The target is recombination protein RecR from Bacteroidota.

Target sequence: MEFPSKLIEDAVTEVSKLPGIGKKTALRLVLHLLKRDEDQTQTLAQALVAARTKVQYCRKCHNLSDDTLCSICANPRRDGSTICVVEDTRDVLAIENTAQYKGLYHVLGGIISPVEGVGPSDLHIDSLLQRLTQQNEGDEPVKEIILALSPTMEGDTTAFYLQKKLRPFSLRVSTIARGIPIGGDLEYADEITLGRSIVSRIAYE

Starting minibinder sequence: GYREEVERMRKDLIAEVKKLLKENYDKFSDDQRKYIKKMIRNLKKQSLPKIKKFSETGVPIDYVKLAAGIISINQ

In silico complex, binder last:
Amino acid sequence: MEFPSKLIEDAVTEVSKLPGIGKKTALRLVLHLLKRDEDQTQTLAQALVAARTKVQYCRKCHNLSDDTLCSICANPRRDGSTICVVEDTRDVLAIENTAQYKGLYHVLGGIISPVEGVGPSDLHIDSLLQRLTQQNEGDEPVKEIILALSPTMEGDTTAFYLQKKLRPFSLRVSTIARGIPIGGDLEYADEITLGRSIVSRIAYE
Amino acid sequence: GYREEVERMRKDLIAEVKKLLKENYDKFSDDQRKYIKKMIRNLKKQSLPKIKKFSETGVPIDYVKLAAGIISINQ
């Protein structure tokens, strides 16, 4: 499709570079913006630039943050004795949305994957160990690390590595329980998940 | 030298992964076997600094042992 305007063509080209956006969708979005007031486009552009340039990582847990310390790490009502280790910010959001967790987080920034060339040194593992070593006077001692990682071989490899590194720190290391989804049929359940659920069965009282 | 030492580390690492794959073949699912074979191909192409780190940390070996059930997180 040829465009009568170089300016429109350039805008469509840049928008279409985003994953999941083809040129037809990009054209629709650009034409939508052209129908609106200029300040709407300027506000959108300013918000994207501000996020890309001003959003930073929490110095303590590496979650995305507007400030050097994220709102979770800065909250004195949080239980500082428990740290939930997750792969990325989306996991923090997912766990926070349950409203069931009151502790702190540590965001690894990924997961160990030999195939993708991601090793322990590419993740925020050393900073977790430093965080545990350098607990200051006045900080709650960390008593538990919860490994909330993907239920995949990469996640299990990462958990195994972390467990080895955490062993010198006299603290409890736990993981999130795996279970069969509510409403699921046992016949179609993942074989590994089903087996672990049977082993971890709960007695009726 | 450094390059020669790390290339030896690469060779040894790949050999150990292949040994574990062969010795424990029936303990892997088809998807796990495909993943381990892909991992071997990637180790052959991986940069020297990355190979040194993988060899020193033992991560590829741990992956294969976990998949085979030789080691577990819940020791």

All structures and changes in binding described here are computed predictions, not laboratory measurements.

## Trial 1: Leu66 to His

Q: Binder Leu66, on helix 4, rests against the target's Thr157 and Phe160. How does changing it to His compare with the reference, the best design so far, which here is the starting sequence?

A: Predicted binding is greatly reduced, and Leu stays. His66 meets target Asp156 instead. Binder Val59 gains contact with target Tyr161, while binder Ile73 loses Asp156. A polar ring probably fits poorly where Leu covers largely nonpolar surface.

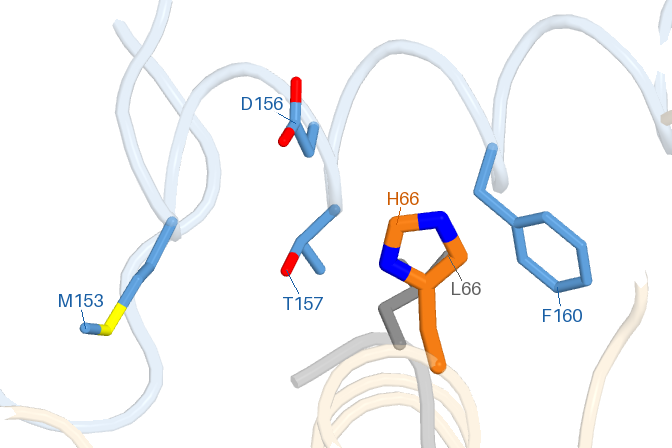
Leu66 to His, with the old side chain in gray, the new one in orange, and target Met153, Asp156, Thr157 and Phe160 in blue. The close-ups each come from a single predicted structure, whose polar contacts are dashed; some don't hold up in repeat predictions, and the text doesn't count them.

## Trial 2: Lys38 to Glu

Q: On binder helix 2, Lys38 lies against target Val115. What does reversing its charge with Glu do?

A: Predicted binding is essentially unchanged, and the reference keeps Lys. Glu38 still touches Val115, which suggests that this contact uses the carbon stem both side chains share.

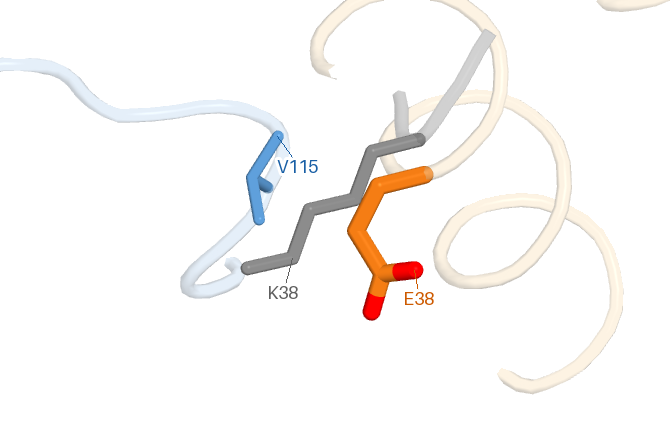
Lys38 to Glu, beside target Val115.

## Trial 3: Leu66 to Phe

Q: What if binder Leu66, next to target Thr157 and Phe160, becomes the larger, aromatic Phe?

A: This is expected to reduce affinity sharply and is not kept. Like His, Phe66 trades those partners for target Asp156, and binder Ala67 also loses target Met153. Hydrophobicity alone seems insufficient, since a flat ring may not fit where branched Leu does.

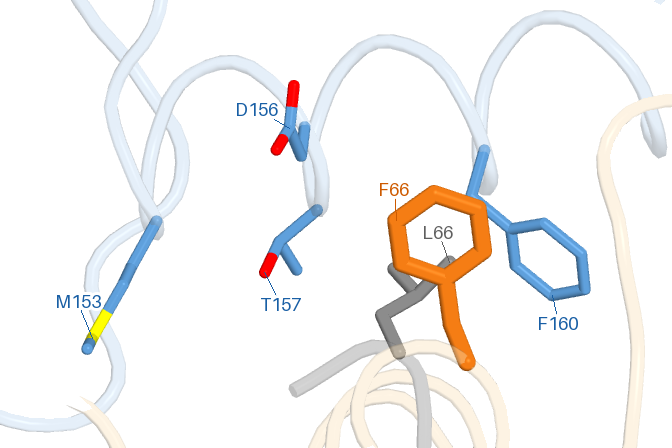
Leu66 to Phe, with target Met153, Asp156, Thr157 and Phe160.

## Trial 4: Ile71 to Phe

Q: Ile71, in a binder loop, leans on target Phe160. How does Phe fare in its place?

A: It scores below the reference, so Ile remains. Phe71 still touches Phe160, and the contacts do not explain the drop. Putting one aromatic ring beside another does not guarantee a better fit.

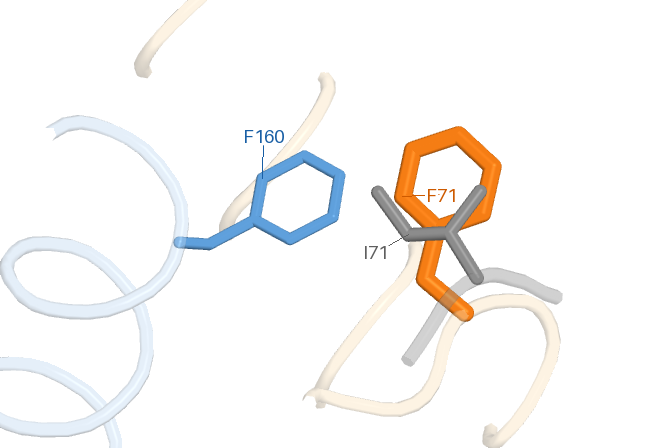
Ile71 to Phe, next to target Phe160.

## Trial 5: Thr57 to Glu

Q: Thr57, on binder helix 3, contacts target Tyr161. What follows from a substitution to Glu?

A: The change is predicted to be tolerated, without a gain, and is not carried forward. Glu57 touches target Pro120 instead, and binder Phe54 loses contact with target Gly119. The new contact may roughly offset the lost ones.

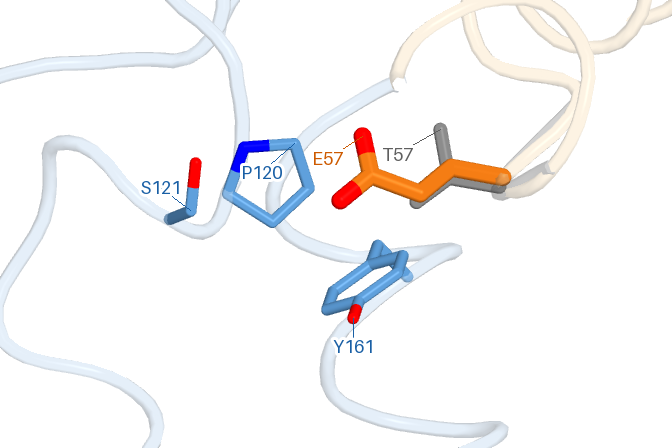
Thr57 to Glu, with target Pro120, Ser121 and Tyr161.

## Trial 6: Lys53 to Thr

Q: Binder Lys53, on helix 3, forms a hydrogen bond with target Ser121. What happens when it becomes Thr?

A: The variant scores far below the reference and is set aside. It cannot be placed reliably on the target, so its contacts are unknown. Thr may be too short to reach Ser121, and its branching near the backbone is also less suited to a helix.

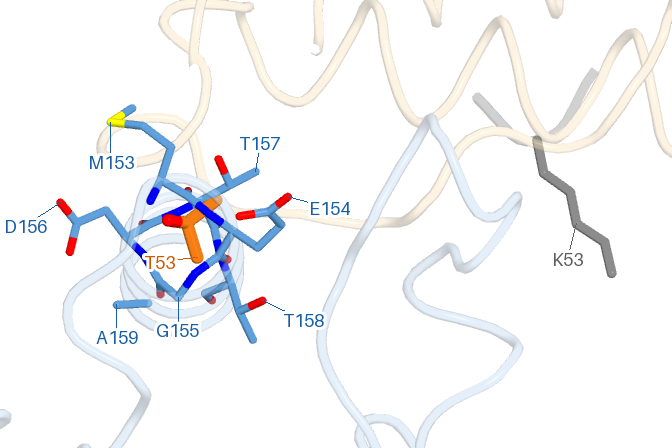
Lys53 to Thr, overlaid on the reference pose, with the target stretch from Met153 to Ala159.

## Trial 7: Thr57 to Trp

Q: How does the design respond when binder Thr57, beside target Tyr161, is enlarged to Trp?

A: Predicted binding is reduced, and Thr is retained. Trp57 keeps Tyr161 and spreads over target Gly119, Pro120 and Ser121, while binder Val59 reaches target Pro114. The wider contact does not account for the loss, though accommodating the rigid ring may carry a cost that flexible Glu avoids.

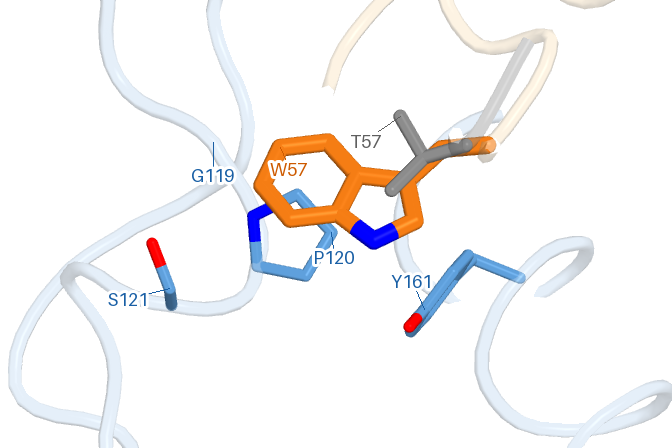
Thr57 to Trp, with target Gly119, Pro120, Ser121 and Tyr161.

## Trial 8: Asp62 to Trp

Q: Asp62, on binder helix 4, touches target Phe160 and forms a salt bridge with target Lys164. What is the effect of Trp here?

A: It is predicted to be very damaging, so Asp stays. Trp62 lies against target Phe160, Tyr161 and Lys164, but the salt bridge is gone. The added aromatic surface probably cannot make up for the lost pairing of charges.

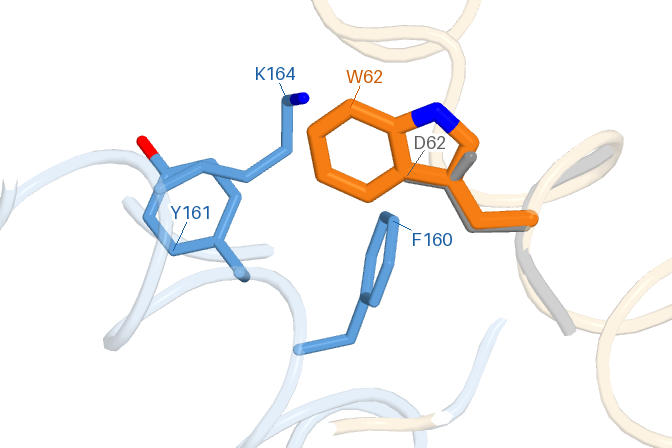
Asp62 to Trp, with target Phe160, Tyr161 and Lys164.

## Trial 9: Val59 to Asn

Q: Binder Val59, on helix 4, sits against target Ile112 and Pro120. What if it becomes Asn, similar in size but polar?

A: Affinity is expected to fall steeply, and Val is kept. The variant's modelled placement is too uncertain to assign contacts. A plausible reason for the loss is that an amide gives up water here without finding hydrogen-bond partners in those nonpolar side chains.

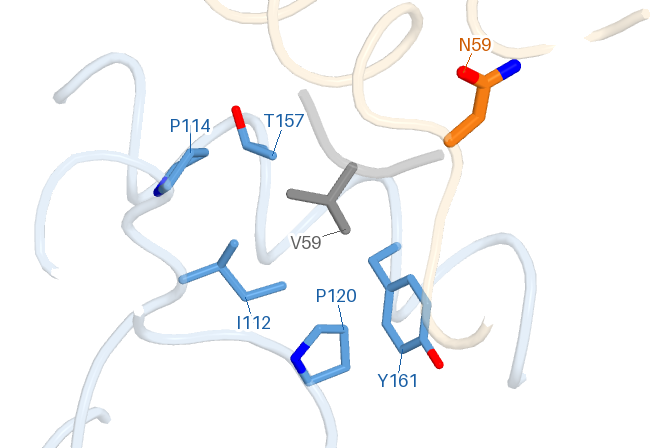
Val59 to Asn, overlaid on the reference pose, with target Ile112, Pro114, Pro120, Thr157 and Tyr161.

## Trial 10: Leu66 to Gln

Q: How does flexible, polar Gln do in place of binder Leu66, the neighbor of target Thr157 and Phe160?

A: It scores below the reference, though less severely than His or Phe, and Leu remains. Gln66 also shifts to target Asp156. Binder Ala67 loses target Met153, and binder Ile73 gains Phe160. Flexibility may soften the penalty, but all three replacements leave the surface that Leu covers.

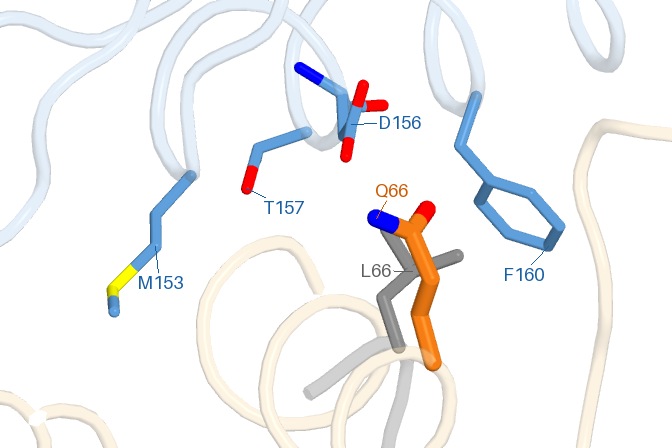
Leu66 to Gln, with target Met153, Asp156, Thr157 and Phe160.

## Trial 11: Phe54 to Tyr

Q: Phe54, on binder helix 3, lies along a target loop at Pro114, Gly117, Val118 and Gly119. What comes of adding a hydroxyl to make Tyr?

A: The substitution is predicted to be damaging and is not adopted. Tyr54 only grazes those residues, although binder Ile73 picks up target Tyr204. The hydroxyl may stop the ring from settling closely against the loop.

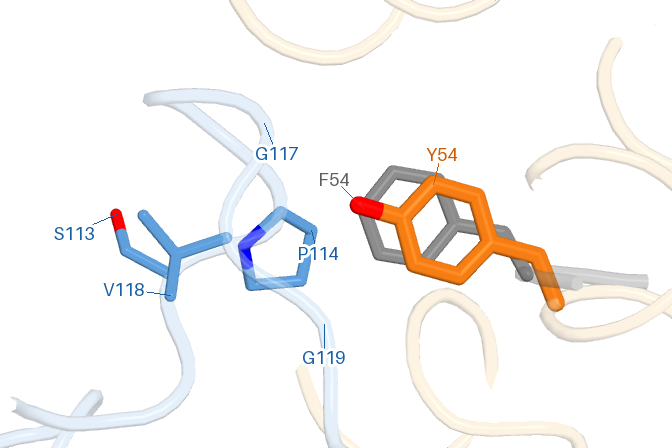
Phe54 to Tyr, with target Ser113, Pro114, Gly117, Val118 and Gly119.

## Trial 12: Met39 to Tyr

Q: Binder Met39, on helix 2, touches target Pro114. How does Tyr compare?

A: Predicted binding is much reduced, and Met stays. Tyr39 still meets Pro114, so the contacts offer no clear explanation. Possibly the flexible Met chain fits a space that a broad ring cannot.

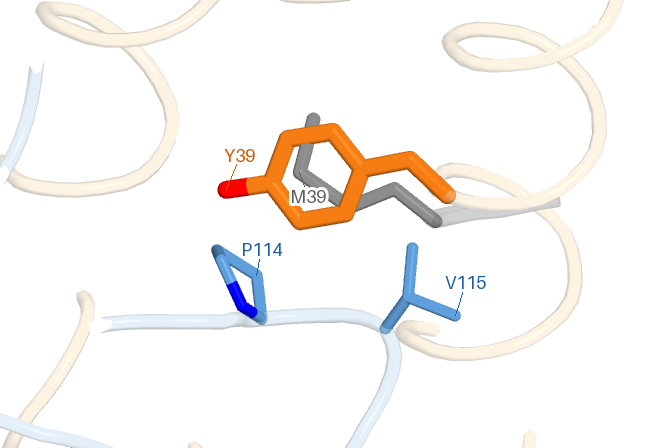
Met39 to Tyr, near target Pro114 and Val115.

## Trial 13: Gln46 to Met

Q: Gln46, in a binder loop, just brushes target Gly117. What does a substitution to Met bring?

A: It is expected to enhance affinity, and this variant becomes the reference. Met46 makes only glancing contact with target Pro114 and Gly117, too little to explain the gain. A nonpolar side chain may simply suit the edge of this loop better than an amide.

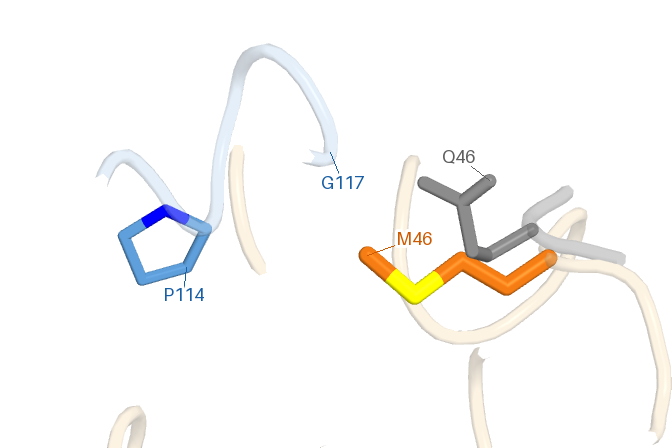
Gln46 to Met, near target Pro114 and Gly117.

## Trial 14: Lys38 to Trp

Q: With Met46 now in the binder, what happens if its Lys38, which contacts target Val115, becomes Trp?

A: The variant scores far below the reference, and Lys is retained. No dependable bound arrangement emerges. Since Glu is tolerated here, the bulk of Trp is a likelier cause than the loss of positive charge.

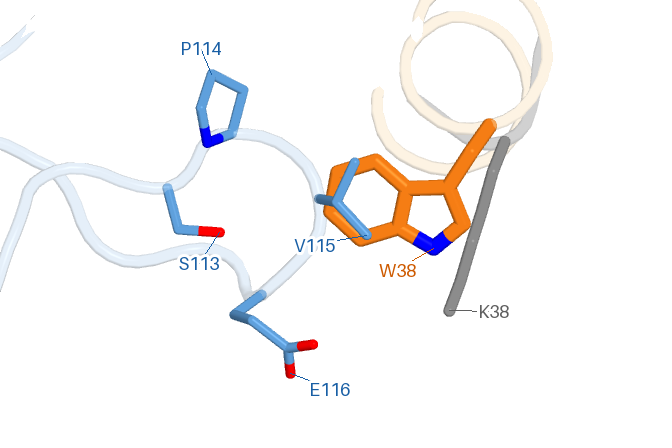
Lys38 to Trp, overlaid on the reference pose, with target Ser113, Pro114, Val115 and Glu116.

## Trial 15: Asn42 to Glu

Q: Asn42, on binder helix 2, touches target Val115 and forms a hydrogen bond to its backbone. What does Glu do here?

A: Predicted binding is about the same, so the reference keeps Asn. Glu42 stays against Val115 without the hydrogen bond, which suggests that this bond adds little on balance.

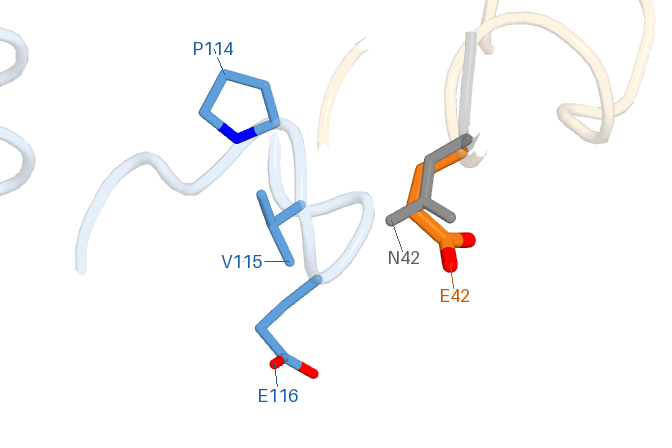
Asn42 to Glu, with target Pro114, Val115 and Glu116.

## Trial 16: Tyr35 to Ile

Q: Binder Tyr35, on helix 2, contacts target Val115 and Glu154, with a hydrogen bond to the latter. How does the smaller Ile fare?

A: It is predicted to be advantageous and joins Met46 in a new reference. Ile35 hardly reaches Val115 and leaves Glu154. However, binder Lys38 gains a salt bridge with target Glu116, and binder Val59 and Pro60 meet target Pro114. Removing the large ring may let the target loop settle better against the rest of the binder.

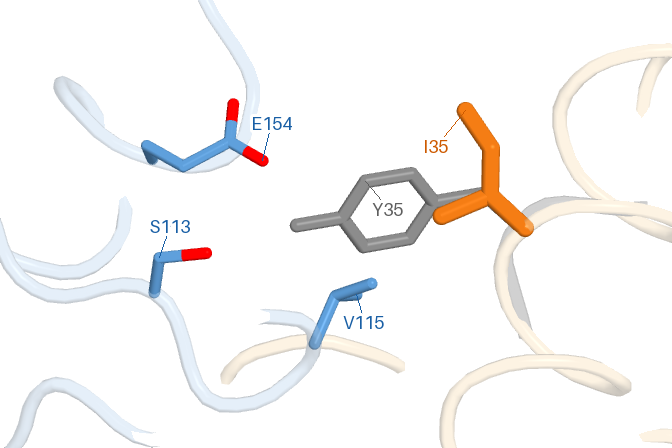
Tyr35 to Ile, with target Ser113, Val115 and Glu154.

## Trial 17: Tyr63 to Met

Q: In this reference, Tyr63 on binder helix 4 touches target Pro114, Val115, Met153, Glu154 and Thr157, with a hydrogen bond to Glu154. What if it becomes Met?

A: Predicted binding is roughly unchanged, and Tyr stays. Met63 keeps those contacts apart from Val115 and the hydrogen bond. Binder Ile35 and Ile36 gain target Met153, and binder Asn42 forms a hydrogen bond to the backbone of Pro114. Meanwhile, binder Lys38, Met39 and Lys53 lose their links to target Glu116, Val115 and Ser121, respectively. The gains and losses appear to balance.

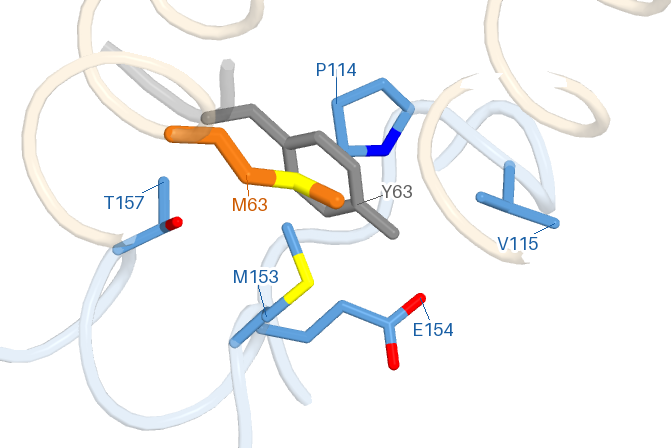
Tyr63 to Met, with target Pro114, Val115, Met153, Glu154 and Thr157.

## Trial 18: Lys50 to Tyr

Q: Lys50, on binder helix 3, touches target Gly117, donates a hydrogen bond to its backbone and forms a salt bridge with target Asp122. What results from a substitution to Tyr?

A: It is expected to reduce affinity greatly, so Lys remains. Tyr50 only skims Gly117 and Asp122. Binder Pro60, Tyr63 and Ile73 also lose target Pro114, Val115 and Phe160, respectively. The charged amine probably helps hold the wider interface in position.

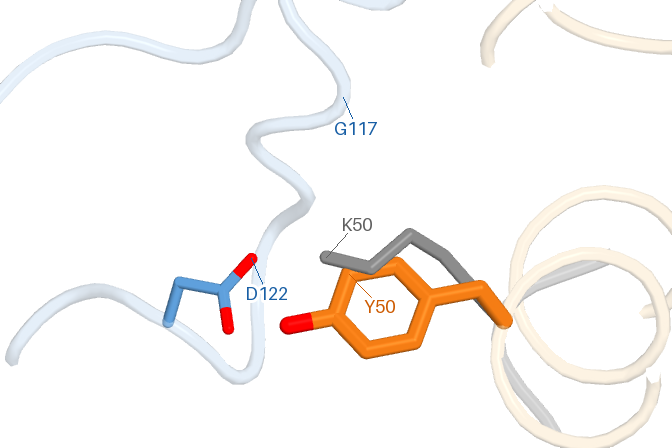
Lys50 to Tyr, near target Gly117 and Asp122.

## The resulting design

The best design of the series carries Gln46 to Met and Tyr35 to Ile. It scores far above the starting design, and its interface is predicted with confidence.

Final sequence: GYREEVERMRKDLIAEVKKLLKENYDKFSDDQRKIIKKMIRNLKKMSLPKIKKFSETGVPIDYVKLAAGIISINQ

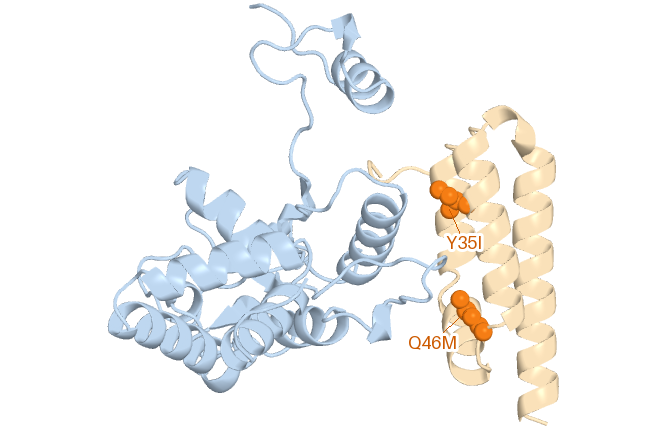
The whole final complex, with the target in pale blue, the binder in pale orange, and the substituted side chains Ile35 and Met46 as orange spheres.

## What this target wants from a binder

Along the target stretch from Ile112 to Asp122, the predictions favor well-fitted nonpolar side chains, namely binder Met39, Phe54 and Val59. They also favor long, positively charged Lys50 and Lys53 on the binder, reaching target Asp122 and Ser121. At the margins, Met is preferred to Gln at binder position 46 and Ile to Tyr at 35, although neither makes much direct contact.

On the target helix from Met153 to Lys164, the predictions favor branched aliphatic side chains, binder Leu66 and Ile71, around target Phe160, with acidic binder Asp62 facing Lys164. There is more freedom at binder position 63, which accepts Tyr or Met, and at 38, 42 and 57, which each tolerate Glu.

The predictions argue against new aromatic rings at binder positions 38, 39, 50, 57, 62, 66 and 71, against added polarity at 54, 59 and 66, and against shortening Lys53 to Thr. Overall, they favor matching shape and charge over adding bulk to touch more of the target.